User: A tyrosine sits on a strand of my target, an FHA domain-containing protein from Corallincola, in the site where a nanobody is modelled.

The target, possibly one domain of the protein: MAIRAYSIGRSAHNDIVVNDASVSGRHAELVQAADGRLYLSDCQSTNGSFVDNNGQWQPLVQSFIEPQQTLRLGNITITAQQLLQQLNGSGPKRHPGTGEVYS

The starting nanobody: QVQLVESGGGLVQAGGSLRLSCAASGYTSSFSTVGWFRQAPGKEREGVAAMFVGVGEILYADSVKGRFTISRDKGKNTVYLQMDSLKPEDTATYYCAAWFYRGGRVTPLQWGQGTQVTVSS

Predicted starting complex, target first:
């Protein structure tokens, strides 16, 4: 398994788009490690990134997270698993050289 | 402003070795995380090695495990990729990428410009 890095944010230029006014244009970066673990880094977002810990939001700067762990990006509540599903479910990005569409 | 500069690429025969270097300049804070990615023409960019300095972990992609080794010079903000037993499939542009600590936060992911590695049969 290879290591993959994805950008997350409101801007359409991100790999994972979260289209909400509370989410920064480039809000966070998600790395899927070769062992399948997820590593989330906040890109100095305006409204912050947070993880739920026993009902309390804790600010996230940079940390390994679990796929089912509840996150908050700005005001948007979502899991890392759901973020990755948006990458797959919004139509796979494709290379132009192989006839694939990139967006 | 942090700039990452890769070096050490070149042409090598299959079975050979290369050592890539990545130096950070214009900034003196430490790596939070640093890794090596590669991209061949017509393929997706893929990470091959990463060092998560804050948690003390090193991870490799399955395709390079046992052949590539990531390391760093303590205190110099230089990271290396030792590539042994090279195969033609390793031919790619190699990029380093890093997050740096900045105050109580980290920078956005910073990318180098890349260095070419070509492995001939």
């Amino acid at each position: 398994m290879a290591i993959r890095a994805y950008s997350i944010g409101r801007s359409a230029h991100n790999d994972i788009v979260v289209n909400d006014a509370s989410v920064s244009g480039r809000h966070a970066e998600l790395v899927q490690a070769a062992d399948g673990r997820l590593y989330l880094s906040d890109c100095q977002s305006t409204n912050g990134s947070f993880v739920d810990n026993n009902g309390q939001w804790q600010p996230l700067v940079q940390s390994f997270i679990e796929p089912q762990q509840t996150l908050r990006l700005g005001n948007i509540t979502i899991t890392a698993q759901q973020l990755l599903q948006q990458l797959n479910g919004s139509g796979p990005k494709r290379h132009p050289g192989t006839g694939e569409v990139y967006s | 402003q942090v700039q990452l500069v890769e070096s050490g690429g070149g042409l090598v025969q299959a079975g050979g070795s290369l050592r890539l270097s990545c130096a950070a300049s214009g900034y003196t804070s430490s790596f939070s995380t640093v890794g090596w990615f590669r991209q061949a023409p017509g393929k997706e960019r893929e990470g091959v090695a990463a060092m998560f300095v804050g948690v003390g972990e090193i991870l490799y992609a399955d395709s390079v495990k046992g052949r590539f080794t990531i390391s760093r010079d303590k205190g110099k903000n230089t990271v290396y990729l030792q590539m042994d037993s090279l195969k033609p499939e390793d031919t790619a542009t190699y990029y380093c990428a890093a997050w740096f600590y900045r105050g109580g936060r980290v920078t956005p992911l910073q990318w180098g410009q890349g260095t070419q590695v070509t492995v001939s049969s």

How do they meet?

Reply: That tyrosine is the target's Tyr39, and the binder's Phe52 in CDR2 rests against it and Phe64. In CDR3, Trp99 covers the target's strands, while Arg105 reaches its Asp42 and the loop that follows. The binder's framework runs along the target's N-terminus. Numbering is sequential along each chain, with no antibody scheme. All structures and effects on binding here are computed, so they are plausible estimates rather than measurements.

User: What does the first step, A50E in the binder's CDR2, do?

Reply: It is predicted to bind far worse. Ala50 only grazes the target's Ile3, and with glutamate there is no reliable placement of the binder. A longer, charged side chain probably fits poorly beside that nonpolar residue. The start remains the running best.

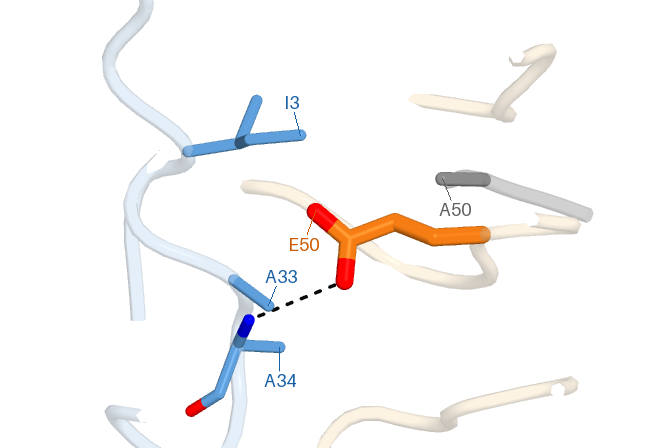
A50E is shown with the old side chain in gray, the new one in orange, and the target's Ile3, Ala33 and Ala34 in blue. Only one of the repeated predictions is pictured each time, with dashes for its possible hydrogen bonds; the text goes by what most predictions agree on, which may be fewer bonds.

User: And R105D, in CDR3?

Reply: Predicted binding is much worse. Arg105 forms a salt bridge with the target's Asp42 and hydrogen bonds to the backbone of Gln44 and Ser45. Aspartate merely brushes Gln44 and Val61. It lacks arginine's reach and donor groups, and Asp42 likely repels it, so arginine stays.

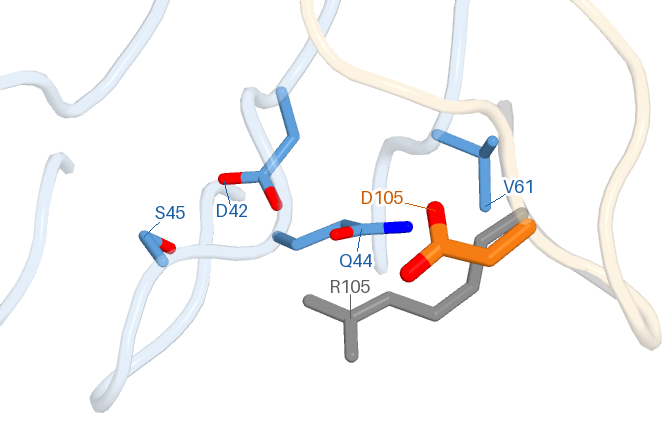
R105D is shown with the target's Asp42, Gln44, Ser45 and Val61.

User: What about T107Q in the same loop?

Reply: This swap is also predicted to bind far worse and is dropped. Thr107 has only glancing contact with the target's Gln44, and the glutamine variant cannot be placed with confidence. Room for a longer side chain may be limited, though that faint contact explains little.

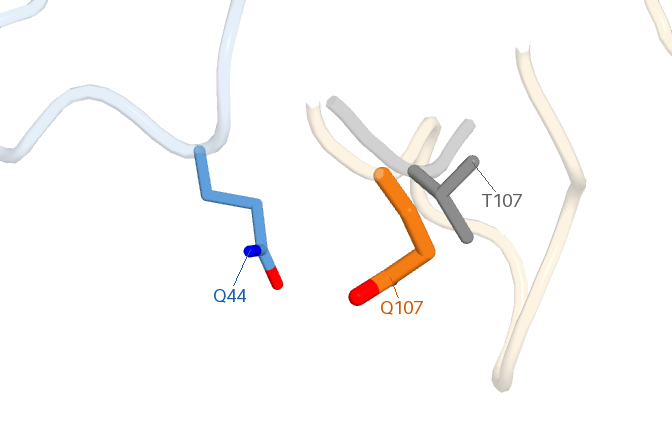
T107Q appears beside the target's Gln44.

User: How does F52D in CDR2 fare?

Reply: Far worse, by the prediction. Phe52 lies against the target's Tyr39 and Phe64, whereas aspartate leaves no dependable model of the complex. Those rings presumably want a nonpolar partner and cannot repay the cost of stripping water from a carboxylate. The running best is still the start.

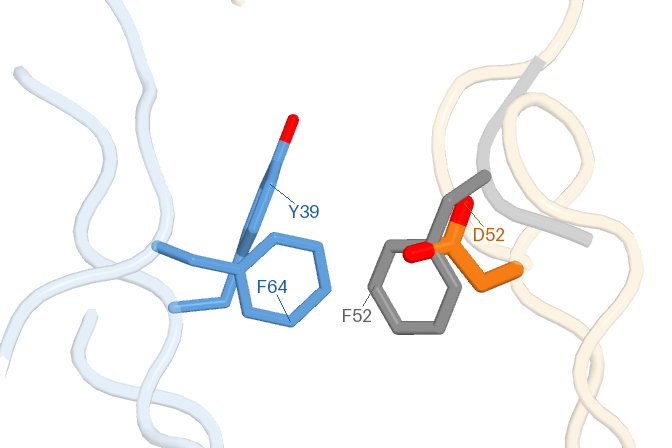
F52D is drawn with the target's Tyr39 and Phe64.

User: What happens with L109M in CDR3?

Reply: It is predicted to bind better and becomes the running best. Either residue makes a backbone hydrogen bond to the target's Glu29. Elsewhere, the binder's Thr33 loses its hydrogen bond to Tyr39, and its Glu44 loses a salt bridge with Arg4. These contacts don't explain the gain, though flexible, unbranched methionine may settle more easily here.

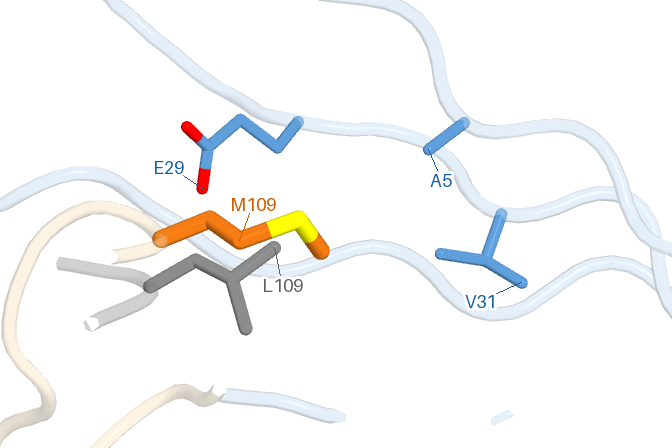
L109M is shown with the target's Ala5, Glu29 and Val31.

User: With Met109 in place, what do G104L and P108I do together?

Reply: The pair is predicted to bind much worse, so neither is kept. In CDR3, position 104 still skims the target's Val61 and position 108 still rests on Cys43, while the binder's Thr33 regains contact with Tyr39. Replacing glycine and proline could alter the loop's preferred shape, but neither swap can be singled out.

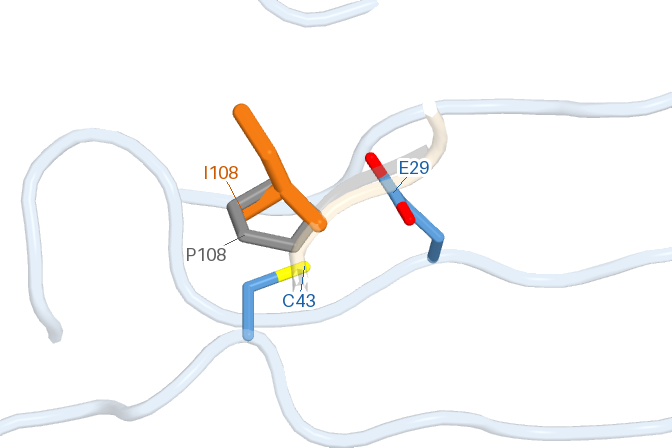
P108I appears with the target's Glu29 and Cys43.

User: How about E57Y in CDR2 with W99H in CDR3?

Reply: Binding is expected to be far worse, and the running best holds. Glu57 pairs with the target's Arg37, and Trp99 hydrogen bonds to Glu29 while covering nearby residues such as Val31. The variant has no trustworthy bound arrangement. Losing the charge pair, changing the ring, or both could be responsible.

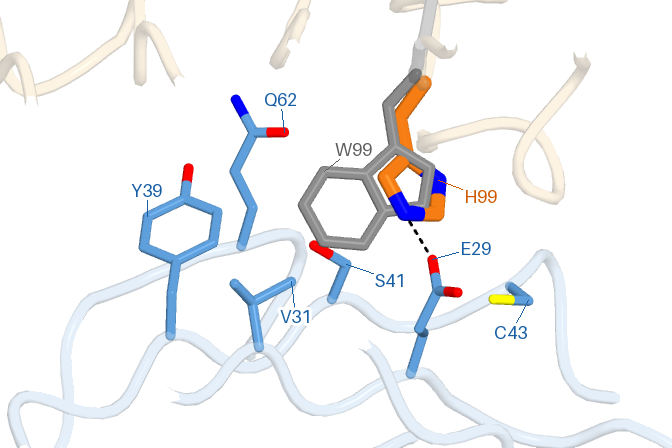
W99H is shown among the target's Glu29, Val31, Tyr39, Ser41, Cys43 and Gln62.

User: And Y101L, in CDR3?

Reply: It is predicted to bind far worse, so tyrosine stays. Neither side chain touches the target consistently, yet other contacts shift. The binder's Arg105 loses its salt bridge with Asp42, Trp99 leaves Gln62 and Leu59 leaves Asp35, although Thr33 picks up Tyr39. Tyr101 may help hold CDR3 in position for its neighbours.

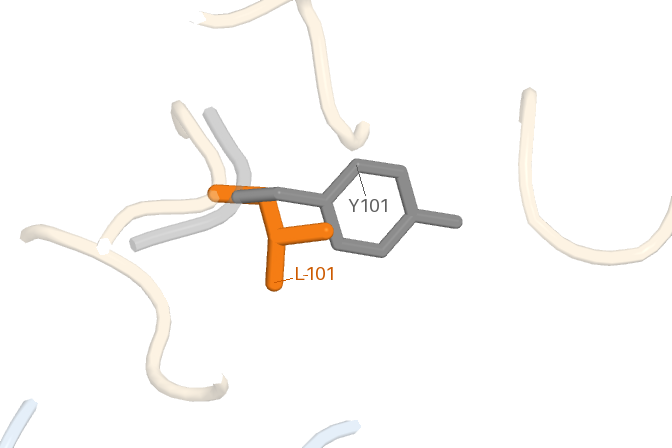
Y101L is shown with no target residue near enough to draw.

User: What comes of F52L in CDR2 plus T107S in CDR3?

Reply: Together they are predicted to bind better, and both join Met109 in the running best. Leu52 keeps the contact with the target's Tyr39 and Phe64, and Ser107 lightly meets Cys43 and Gln44. The binder's Thr33 gains a hydrogen bond to Gln62, Val55 reaches Tyr39 and Glu57 reaches Phe64. Meanwhile its Trp99 leaves Tyr39 and Ser41, and Leu59 leaves Asp35. A smaller nonpolar residue may let CDR2 sit closer to the rings, but this step doesn't separate the swaps.

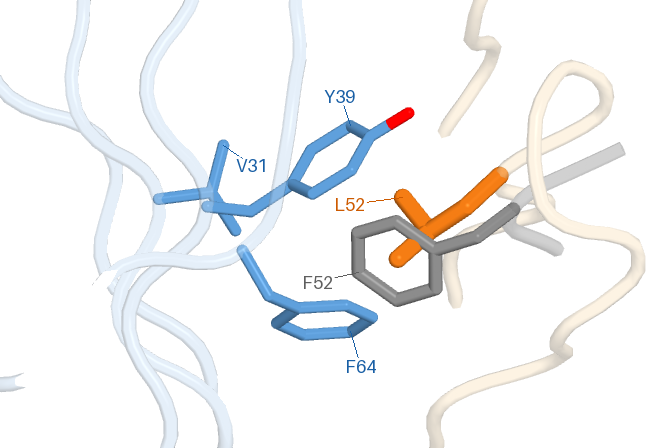
F52L is drawn with the target's Val31, Tyr39 and Phe64.

User: What does L59M in CDR2 do?

Reply: The prediction is for worse binding, so leucine is retained. Leu59 now nestles against the target's Ile3 and Ala33. Methionine keeps Ala33 but trades Ile3 for Phe64, which the binder's Val55 stops touching. The longer chain may intrude on its neighbour's space.

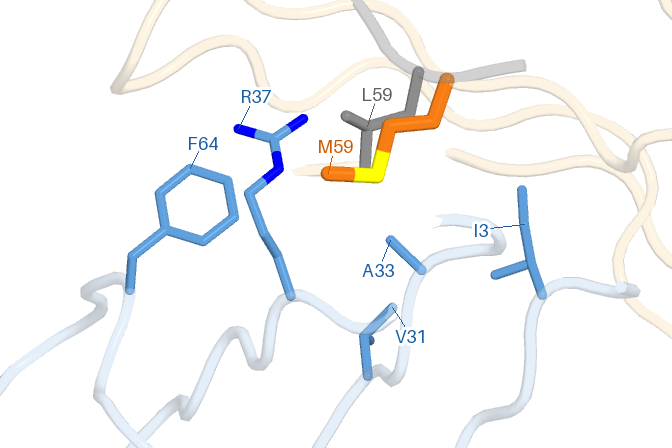
L59M appears with the target's Ile3, Val31, Ala33, Arg37 and Phe64.

User: And M109L, returning that position to leucine?

Reply: That is predicted to bind worse, and Met109 stays. The backbone hydrogen bond to the target's Glu29 persists, and the binder's Arg105 even gains one to the backbone of Gln44. The contacts again offer no explanation, but the preference for methionine holds in this newer background.

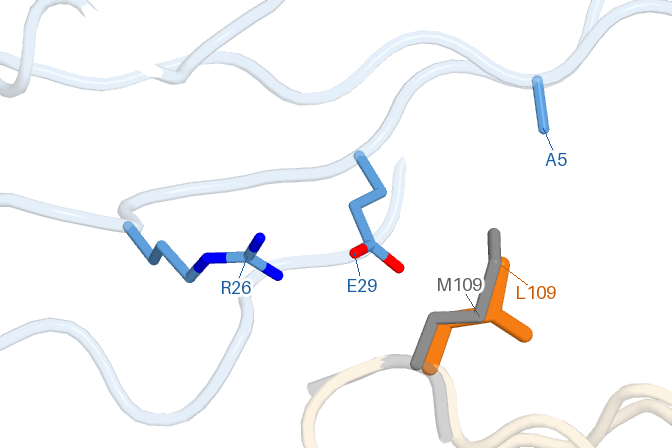
M109L is shown with the target's Ala5, Arg26 and Glu29.

User: What about R105H and M109H together in CDR3?

Reply: Modelled binding gets worse, and both are set aside. His105 still leans on the target's Gln44 but lacks arginine's salt bridge with Asp42 and hydrogen bond to the Ser45 backbone. His109 keeps the backbone bond to Glu29 and adds hydrogen bonding and packing there. The losses at 105 may outweigh those additions, though the swaps aren't isolated.

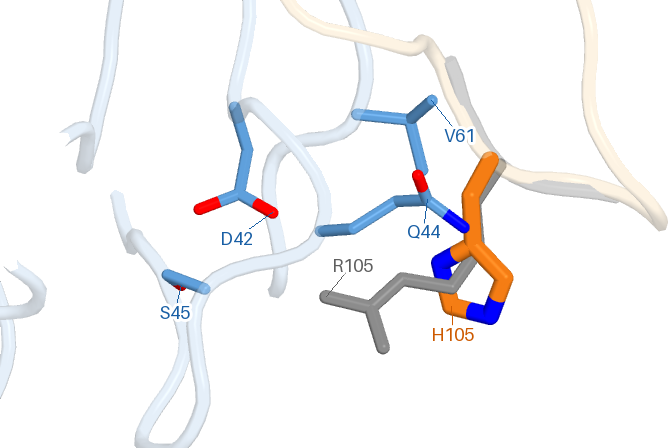
R105H is drawn with the target's Asp42, Gln44, Ser45 and Val61.

User: How does L52K in CDR2 turn out?

Reply: It is predicted to bind much worse and is not kept. Leu52 sits against the target's Tyr39 and Phe64, while lysine yields no convincing complex. Since aspartate does likewise, this aromatic patch seems to disfavor charge of either sign.

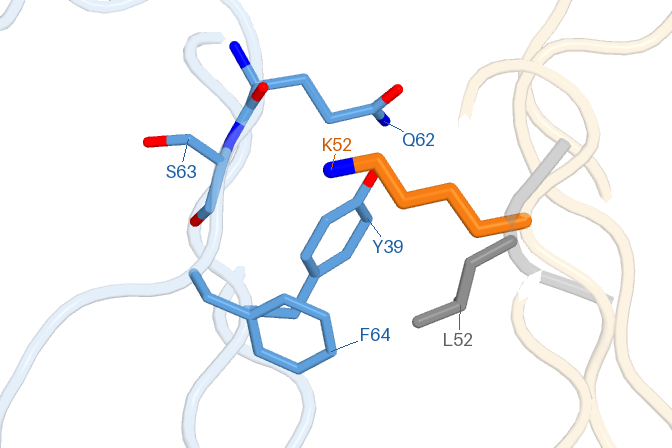
L52K is laid onto the earlier design's pose, with the target's Tyr39, Gln62, Ser63 and Phe64.

User: And L52F combined with M109L?

Reply: Far worse binding is predicted, leaving the running best unchanged. Phe52 still meets the target's Tyr39 and Phe64, and Leu109 keeps the backbone bond to Glu29. The binder's Thr33 and Trp99 return to Tyr39, but its Val55 loses Tyr39, Glu57 loses Phe64, and Leu59 shifts from Ala33 to Asp35. M109L alone costs less, which suggests that leucine at 52 matters in itself.

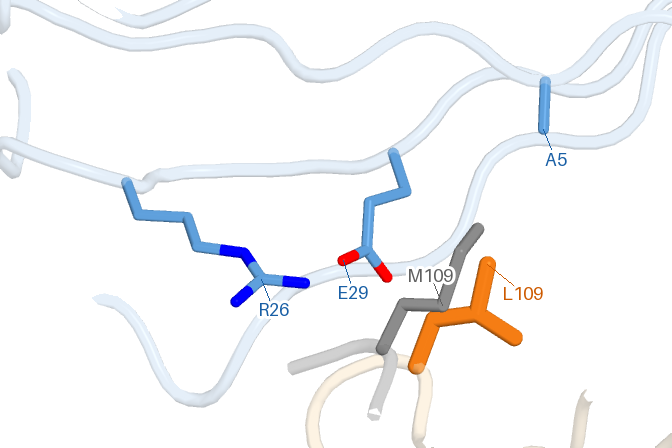
M109L appears beside the target's Ala5, Arg26 and Glu29.

User: What does L52W do?

Reply: Tryptophan is predicted to bind far worse, so Leu52 carries on. It too contacts the target's Tyr39 and Phe64, but the binder's Thr33 loses Gln62, Val55 loses Tyr39 and Glu57 loses Phe64. Its Trp99 returns to Tyr39 and Ser41, and Leu59 to Asp35. This resembles the phenylalanine pattern, as though a bulky ring props CDR2 away from the target.

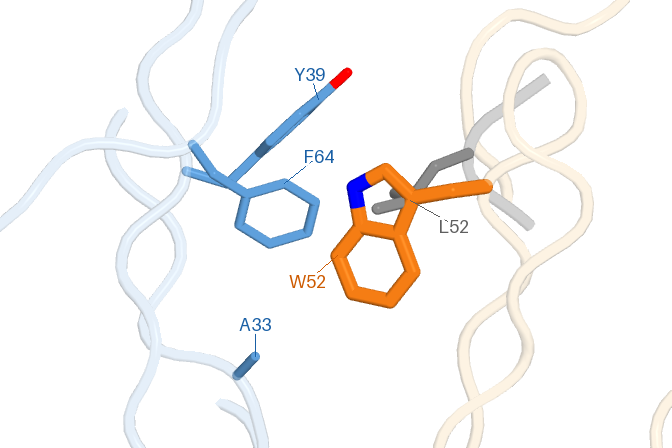
L52W is shown with the target's Ala33, Tyr39 and Phe64.

User: How about W99Q in CDR3?

Reply: This swap is predicted to bind better and enters the running best. Trp99 hydrogen bonds to the target's Glu29 and lies against it and Val31. Gln99 still touches Glu29, gives up Val31, and hydrogen bonds to Ser41 instead. A slim, flexible amide plausibly suits this partly polar spot better than a large ring.

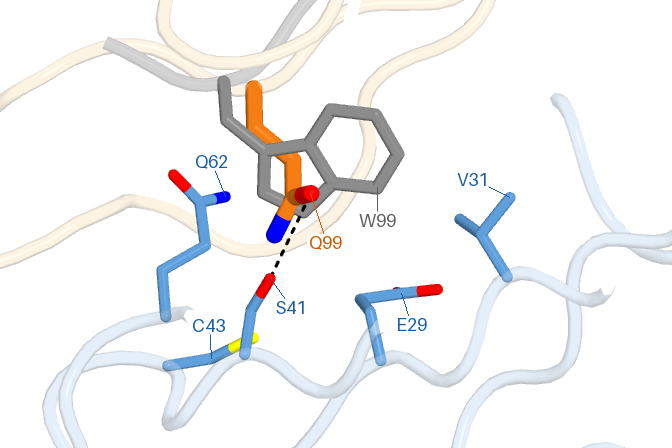
W99Q is drawn among the target's Glu29, Val31, Ser41, Cys43 and Gln62.

User: And P108F, in the same loop?

Reply: Predicted binding is about the same, and proline stays. Either residue rests against the target's Arg26 and Cys43, although with phenylalanine the binder's Met109 loses a backbone hydrogen bond to Arg26. There seems to be room for the larger ring but no net benefit.

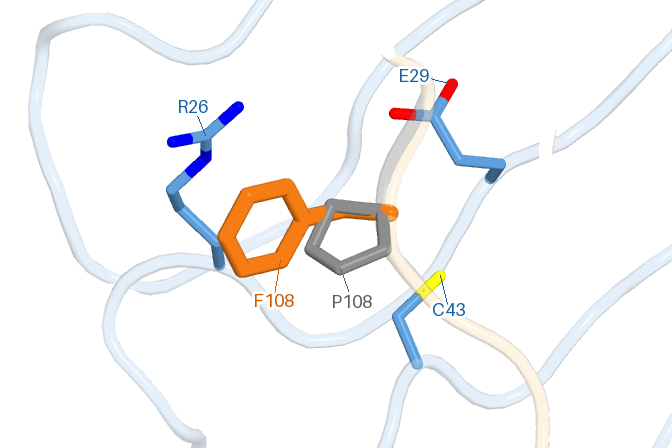
P108F appears with the target's Arg26, Glu29 and Cys43.

User: What happens with L59V in CDR2 and Q99T in CDR3?

Reply: They are predicted to bind worse, and neither is adopted. Val59 preserves leucine's contacts with the target's Ile3 and Ala33, but Thr99 loses Glu29 and Ser41 and finds no stable partner. The binder's Tyr101 replaces Thr33 in hydrogen bonding to Gln62. Threonine may be too short, though valine could share the cost.

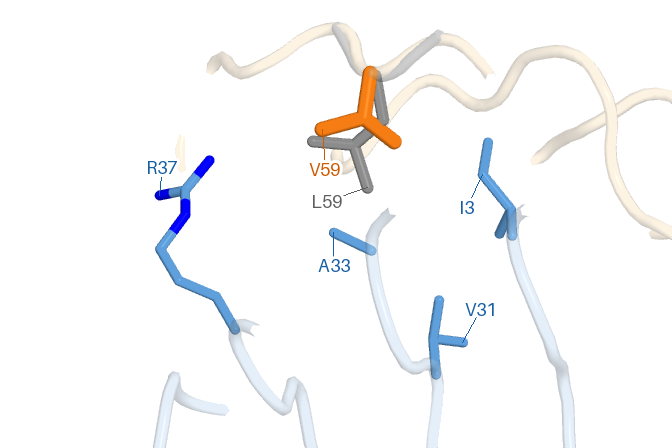
L59V is shown with the target's Ile3, Val31, Ala33 and Arg37.

User: Which design comes out best overall?

Reply: The one carrying F52L, W99Q, T107S and L109M. It is predicted to bind far better than the start, with a confidently modelled interface.

Its sequence: QVQLVESGGGLVQAGGSLRLSCAASGYTSSFSTVGWFRQAPGKEREGVAAMLVGVGEILYADSVKGRFTISRDKGKNTVYLQMDSLKPEDTATYYCAAQFYRGGRVSPMQWGQGTQVTVSS

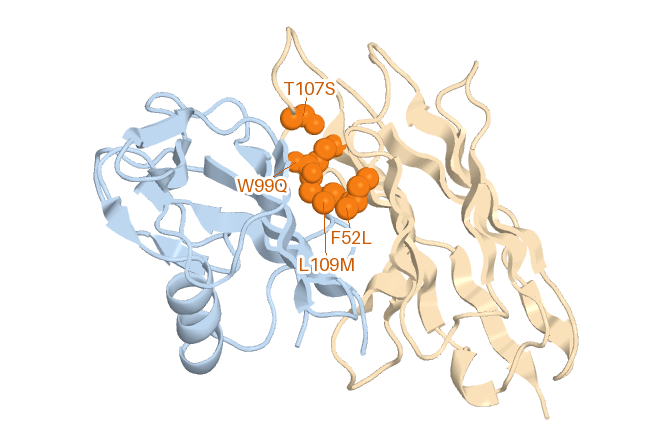
The whole final complex shows the target in pale blue and the binder in pale orange, with side chains that differ from the start as orange spheres.

User: So what does this target want from a binder?

Reply: In CDR2, the predictions favor a medium-sized nonpolar residue, leucine, at 52 against the target's Tyr39 and Phe64. Around it, the binder's Val55 touches Tyr39, Glu57 pairs with Arg37, and Leu59 covers Ile3 and Ala33.

In CDR3, they favor glutamine at 99 to reach the target's Ser41, arginine at 105 for Asp42 and the adjoining backbone, and methionine at 109 beside Glu29. The binder's Tyr101 appears to matter indirectly, while 108 accepts proline or phenylalanine. In the framework, Gly47 and Asp62 make backbone hydrogen bonds to the target's Ile3 and Met1, though no swap tests them.

The predictions argue against charge or large rings at 52, glutamate at 50, aspartate at 105, methionine at 59, and glutamine at 107, where a small hydroxyl side chain seems to fit.